Substitutions in a minibinder against a DUF3467 domain protein

Target, a DUF3467 domain-containing protein from Actinomycetota: MTRVRPRPSPNGGSLARMSDHAAHEAIPDRRISLDMPADLEAGVYANFVAIWHDAESFTLDFATTTRPPQPAEDPNTGERFLNTPAKVVARVKIPPSQVFEIMKALERQLSAWESETGKASRE

Starting binder, 66 residues: MNANAALFFFAQILMKLLEALEQYMEQADGSEEGKEFAEQFRNEGTQERIRRMAERIMRIMREMRN

In silico complex, binder last:
């Protein structure tokens, strides 16, 4: 019966430790800690968003409708339409790279929601 | 009952973010930072994922109306 030899451990004193230390000098993981002020925890209701940008940032204006749609007319073209008044309740400015992260986070939450409500079971 | 309104709002956010990103990428074409951003966006397939998700939401909402 021949035994399978385990891989040798090359630990050999302080030199191996210095080598291991150098190989294990890694950048620490970054974590974000959220602190939720009590006056913000209830949140604000929003059912509409306007998104626009400049060269430095994207701006998300979260709004809530305040009145039912009202008849209106474009004074330049005469086009008739329904106007829904809305009030901005929160303005958030983000760097462009965060747009990707927001989209990914929303996609993940929608997928989880569909799984929890059985919408995906229609497959 | 507000589940349908939330789905409409999610679709609205996603479509508007996609439109804003497309406009930003077009305007940033003249800088190296903007070109790198646009390349990362295309390489990650994020635009297609968002479009498919918005279409998913719209299909669900049509079925609820019927």
């Amino acid at each position: 019966m021949t035994r399978v030899r385990p891989r040798p451990s090359p630990n050999g004193g302080s030199l191996a430790r210095m080598s291991d230390h150098a190989a294990h000098e890694a950048i620490p993981d970054r974590r974000i800690s959220l602190d939720m002020p009590a006056d913000l925890e209830a949140g604000v209701y929003a059912n509409f968003v306007a998104i626009w940008h400049d060269a430095e940032s994207f701006t998300l204006d979260f709004a809530t409708t305040t009145r039912p749609p009202q008849p209106a007319e474009d004074p330049n073209t005469g086009e008739r339409f329904l106007n829904t008044p809305a009030k901005v309740v929160a303005r958030v400015k983000i760097p462009p790279s965060q747009v990707f992260e927001i989209m990914k986070a929303l996609e993940r939450q929608l997928s989880a929601w569909e799984s929890e409500t059985g919408k995906a079971s229609r497959e | 009952m507000n589940a349908n309104a939330a789905l409409f709002f999610f679709a609205q956010i996603l479509m508007k973010l996609l439109e804003a990103l497309e406009q930003y990428m077009e305007q940033a074409d003249g800088s190296e930072e903007g070109k790198e951003f646009a390349e990362q966006f295309r390489n990650e397939g994020t635009q297609e994922r968002i479009r498919r998700m918005a279409e998913r939401i719209m299909r669900i909402m049509r079925e609820m109306r019927n």

The target site comprised strands (N47 to F62), neighbouring loops and a helical stretch (P96 to T117). The binder's first helix lay against both strands and helical stretch, its second covered target P96 and F100, and its third ran from target F100 to E114. Every structure here, and every gain, loss or tie, was a computational estimate rather than a measurement. Substitutions always refer to the binder, and each mutant was built on the incumbent, the best design up to that point.

Mutant 1. F9H, Q12A and L18F all fell in the first helix. F9 had rested on target A46 to V49 and F62, Q12 had touched target F48 and hydrogen-bonded to the V49 backbone, and L18 had grazed target M103. Swapped into the starting design, the trio impaired predicted binding. No reliable pose emerged. A smaller, more polar ring and a lost hydrogen bond may both have loosened the hold on the strand.

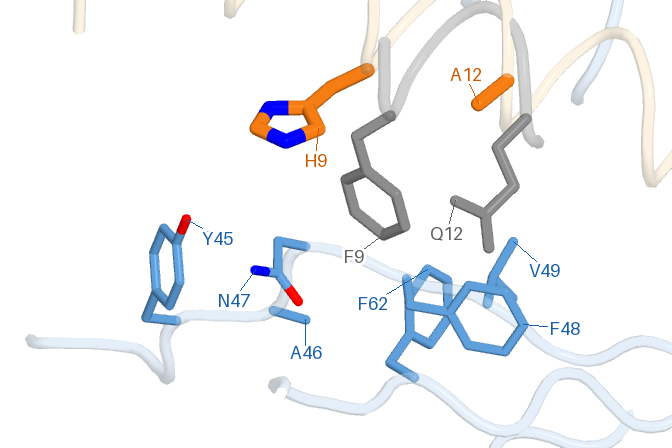
F9H and Q12A beside target A46 to V49 and F62, with old side chains gray, new ones orange and target residues blue. Each close-up shows one of several predicted models, with close polar atoms joined by dashes; some don't hold up in repeat predictions, and the text doesn't count them.

Mutant 2. L7I, Y24W and F41M replaced residues that had touched, respectively, target W113; H53, F58 and P96; and F100. According to the prediction, this mutant bound better than the incumbent, and it was carried forward. W24 kept the tyrosine's partners and added a hydrogen bond to the target A55 backbone, I7 also reached target L110, and M41 stayed on F100. The indole, a broad ring bearing a donor, plausibly suited this spot, although its share could not be isolated.

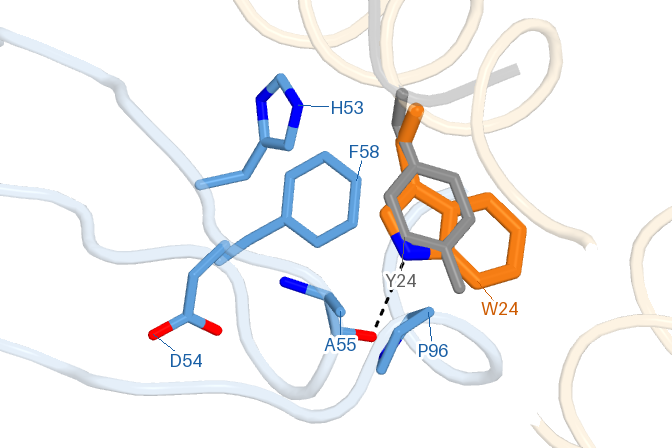
Y24W among target H53, A55, F58 and P96.

Mutant 3. F9R, K16T and R56T altered both long helices. F9 had covered target A46 to V49, K16 had bonded to the target V49 backbone and touched I51, and R56 had formed salt bridges with target E107 and E114. Predicted result: greatly impaired binding. The complex could not be placed with confidence. Arginine probably suited the nonpolar patch poorly, and threonine was likely too short to replace either polar contact.

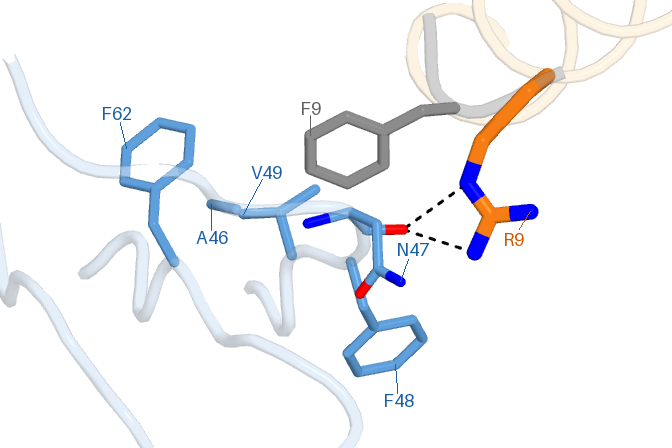
F9R against target A46 to V49 and F62.

Mutant 4. L18P and R49I replaced a leucine resting on target M103 and an arginine that had touched target F100 and K104 and paired with E107. With these substitutions, modelled binding suffered badly, and no dependable pose remained. Proline was the stronger suspect, since it lacks the amide hydrogen needed in mid-helix.

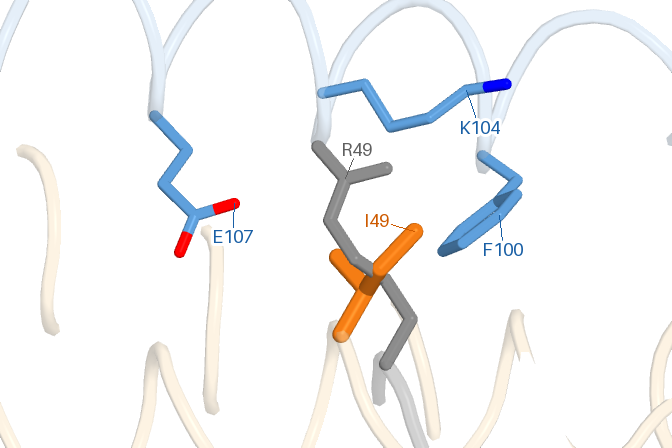
R49I, overlaid on the incumbent's pose, near target F100, K104 and E107.

Mutant 5. K16I and L21Y changed the lysine bonded to the target V49 backbone and a leucine lying on target V99. The computed outcome was a large loss of binding. I16 still touched target I51 but could not make the hydrogen bond. Y21 added target M103, while binder L17 lost target L60. The missing bond, crowding by tyrosine, or both could have been responsible.

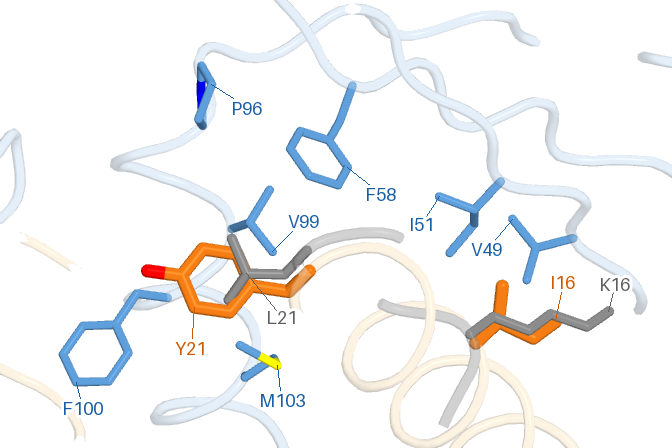
K16I and L21Y with target V49, I51, V99 and M103.

Mutant 6. F10Q and L17I were combined. F10 had lain on target L110, and L17 had sat among target I51, L60, V99 and M103. The predicted verdict was strongly detrimental. Q10 still met L110, but I17 retained only M103, and binder W24 lost its hydrogen bond. Isoleucine branches closer to the backbone than leucine and apparently filled this hydrophobic pocket less well.

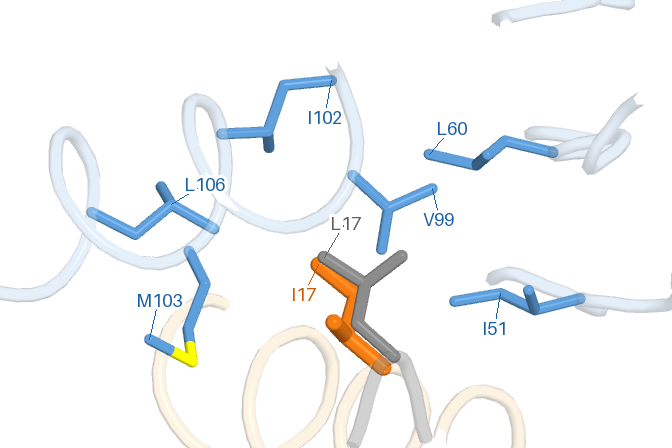
L17I among target I51, L60, V99 and M103.

Mutant 7. I13R and A20H replaced nonpolar residues facing target L106 and F58, respectively. Introduced into the incumbent, they sharply weakened predicted binding, and the pose became uncertain. A long charged side chain against L106 was a likely cause, though the rigid histidine ring may also have fitted badly.

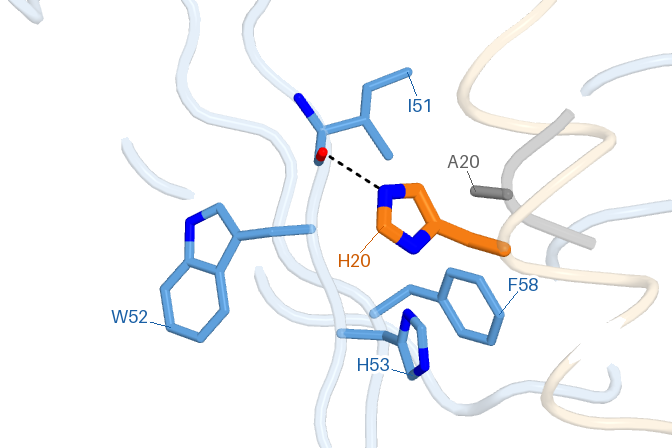
A20H beside target I51, W52, H53 and F58.

Mutant 8. F9Y, R49K and R59H were chemically modest substitutions. F9 had covered target A46 to V49, R49 had paired with target E107, and R59 had only brushed target E114. The mutant was predicted to bind far worse than the incumbent and had no trustworthy pose. As with the other mutants that altered F9, added polarity there was a possible explanation, this time just a hydroxyl.

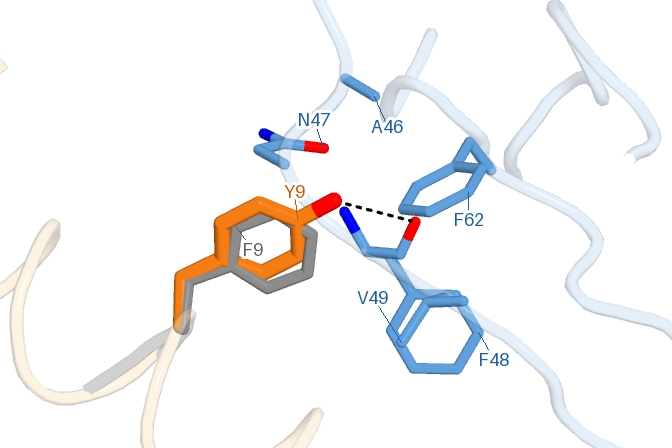
F9Y against target A46 to V49 and F62.

Mutant 9. F10K and R49E removed an aromatic from target L110 and reversed a charge that had sat near both target K104 and E107. Model output: essentially unaltered binding, so the incumbent stayed. K10 hardly reached L110, and E49 kept only target F100. Losing the salt bridge may have been offset by relief of repulsion from K104. The tie suggested that positions 10 and 49 were not the main trouble in mutants 4, 6 and 8.

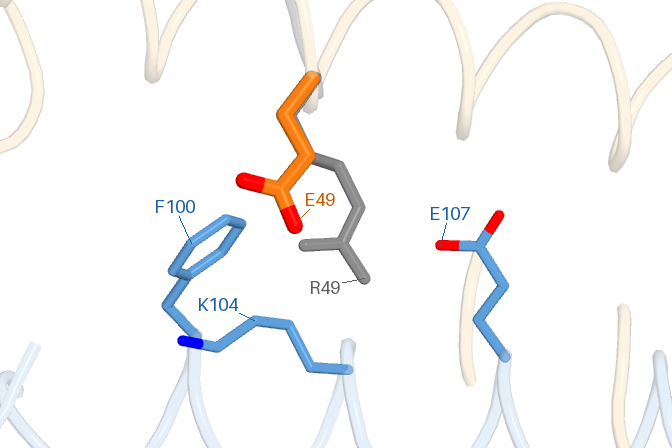
R49E near target F100, K104 and E107.

Mutant 10. L17Y, W24Q and F37L came together. L17 had occupied the pocket between target I51 and M103, W24 had covered target H53, F58 and P96, and F37 had touched target P96 and S97. Predicted binding fell steeply, and no convincing pose was found. Tyrosine may have overfilled the pocket, while glutamine gave up the indole's broad surface.

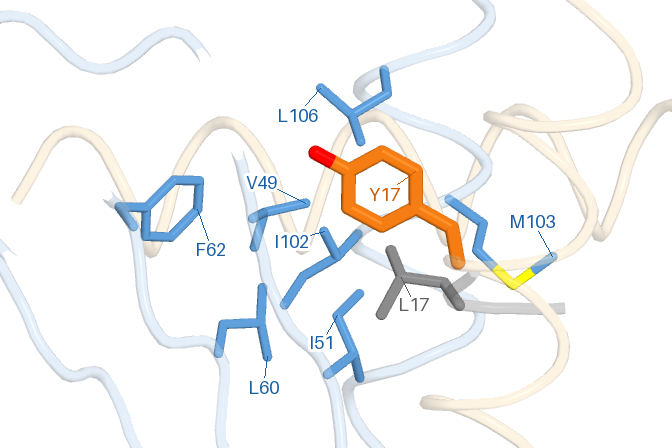
L17Y, overlaid on the incumbent's pose, among target I51, L60, M103 and L106.

Mutant 11. N4Y and R56Y replaced an asparagine with no steady partner and the arginine that had bridged target E107 and E114 and hydrogen-bonded to S111. The outcome was a predicted loss of binding. Y4 found no partner either, and Y56 made only a hydrogen bond to E114. A neutral ring was probably a poor substitute for a cation between glutamates.

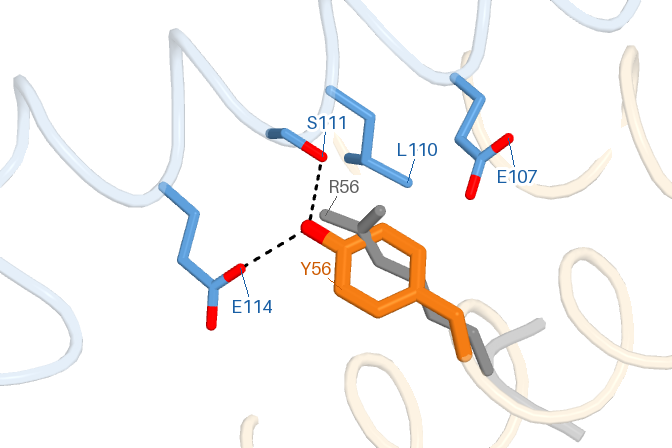
R56Y with target E107, L110, S111 and E114.

Mutant 12. L14E and L21V altered leucines that had rested on target M103 and L106, and on target V99, respectively. The computed verdict was heavily unfavorable. E14 lost L106 and lay near the like charge of target E107, and the salt bridge from binder R49 to E107 disappeared. V21 kept V99 and added target F58, so the misplaced carboxylate seemed the likelier cause.

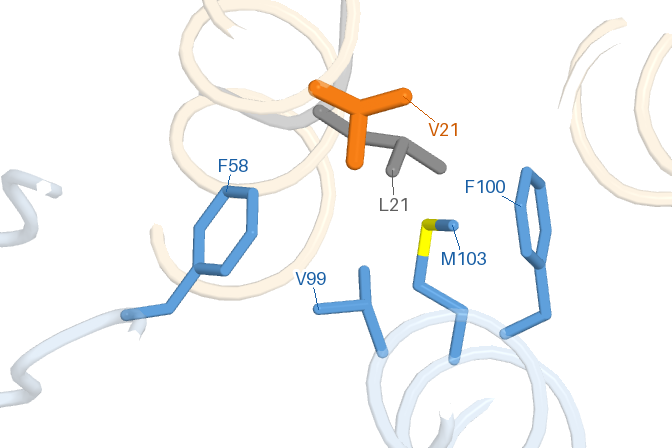
L21V among target F58, V99, F100 and M103.

Mutant 13. F10A and Q23E changed the aromatic on target L110 and a glutamine that had skimmed target H53. Placed in the incumbent, they left predicted binding about the same and were not kept. A10 had no steady contact, and E23 remained at the fringe of H53. The F10 ring again appeared dispensable.

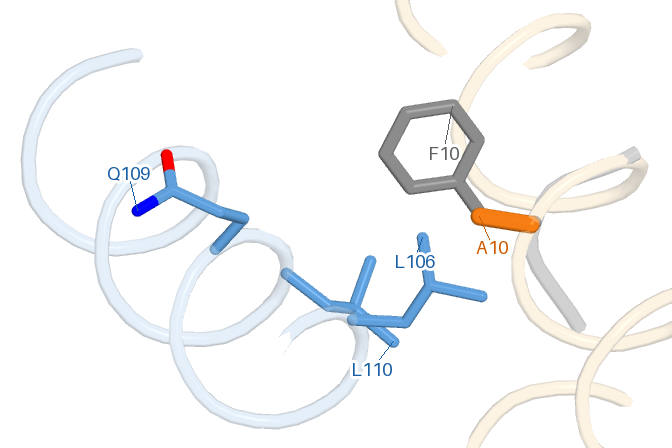
F10A near target L106, Q109 and L110.

Mutant 14. A3E and F37L replaced an alanine on target W113 and the phenylalanine on target P96 and S97. By the prediction, this mutant bound better and became the incumbent. Both new residues kept their predecessors' partners, so the contacts did not explain the gain. It did suggest that F37L had not driven the loss in mutant 10.

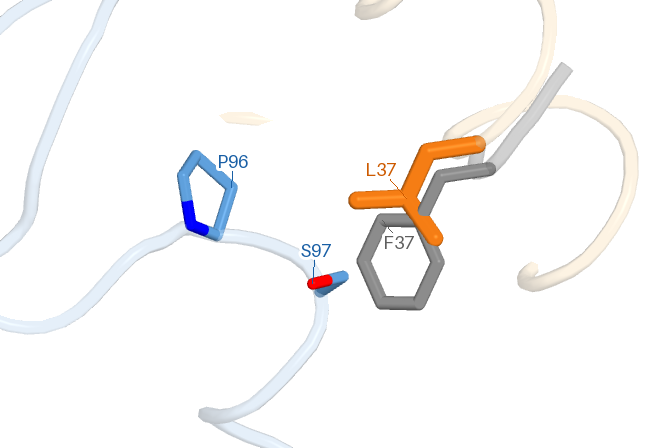
F37L beside target P96 and S97.

Mutant 15. L18G and A20Q trimmed the leucine on target M103 and lengthened the alanine on target F58. Modelled result: improved binding, and both were retained. G18 scarcely touched M103, but Q20 spread over target I51, W52 and F58 and hydrogen-bonded to both the backbone and side chain of H53. Binder L21 also gained target F58 and F100. A flexible amide could plausibly satisfy the strand edge in a way histidine might not, though glycine's contribution was not separated.

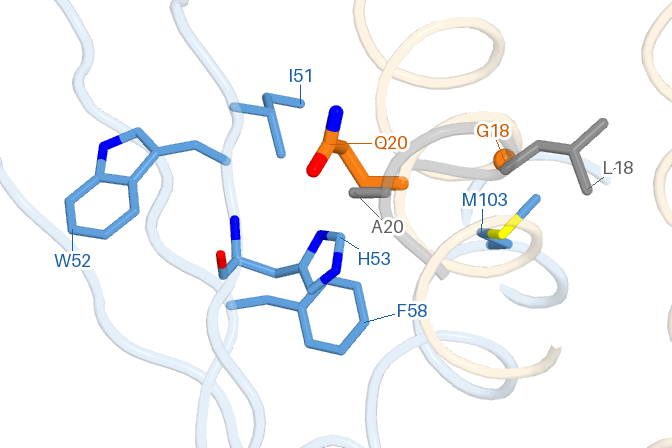
A20Q and L18G with target I51, W52, H53, F58 and M103.

Mutant 16. L17E and Q40K changed the leucine between target I51 and M103 and a glutamine with no lasting target contact. Predicted binding suffered severely, and no credible pose resulted. Burying a carboxylate in the hydrophobic pocket was the probable reason.

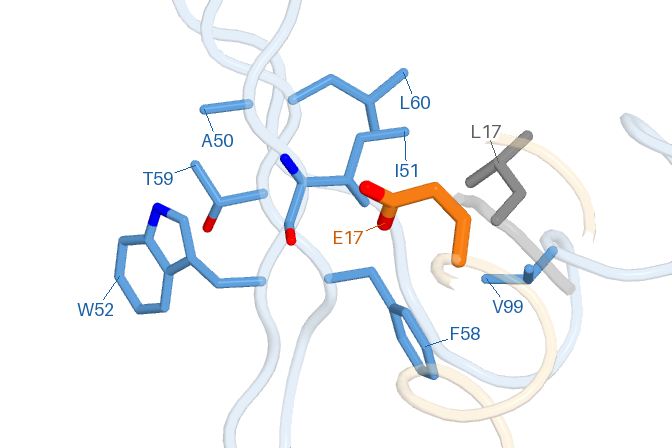
L17E, overlaid on the incumbent's pose, near target I51, F58, L60 and V99.

The best design overall was mutant 15, carrying A3E, L7I, L18G, A20Q, Y24W, F37L and F41M. It had a confidently modelled interface and was predicted to bind far better than the starting design.

Final binder: MNENAAIFFFAQILMKLGEQLEQWMEQADGSEEGKELAEQMRNEGTQERIRRMAERIMRIMREMRN

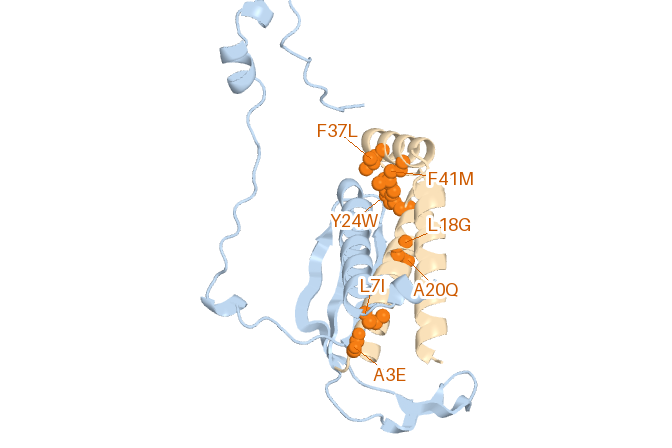
The final complex, with the target pale blue, the binder pale orange and side chains that differ from the start as orange spheres.

Since substitutions always came in groups, the lessons for single positions remained inferences. The predictions favored a hydrophobic centre on the binder's first helix: F9 on target A46 to V49 and F62, L17 between target I51 and M103, L14 on target M103 and L106, and I13 and L21 left unchanged. Along the target's strand edge they favored hydrogen bonding, with binder K16 reaching the V49 backbone, Q20 reaching H53 and W24 reaching the A55 backbone while covering F58 and P96. On the third helix they favored R56 between target E107 and E114. Binder positions 10, 23 and 49 tolerated some change, and position 37 accepted leucine. The predictions argued against added polarity at binder position 9, charge at 13, 14 or 17, reshaping the leucines at 17 and 21, removing the cations at 16 and 56, and proline within the first helix.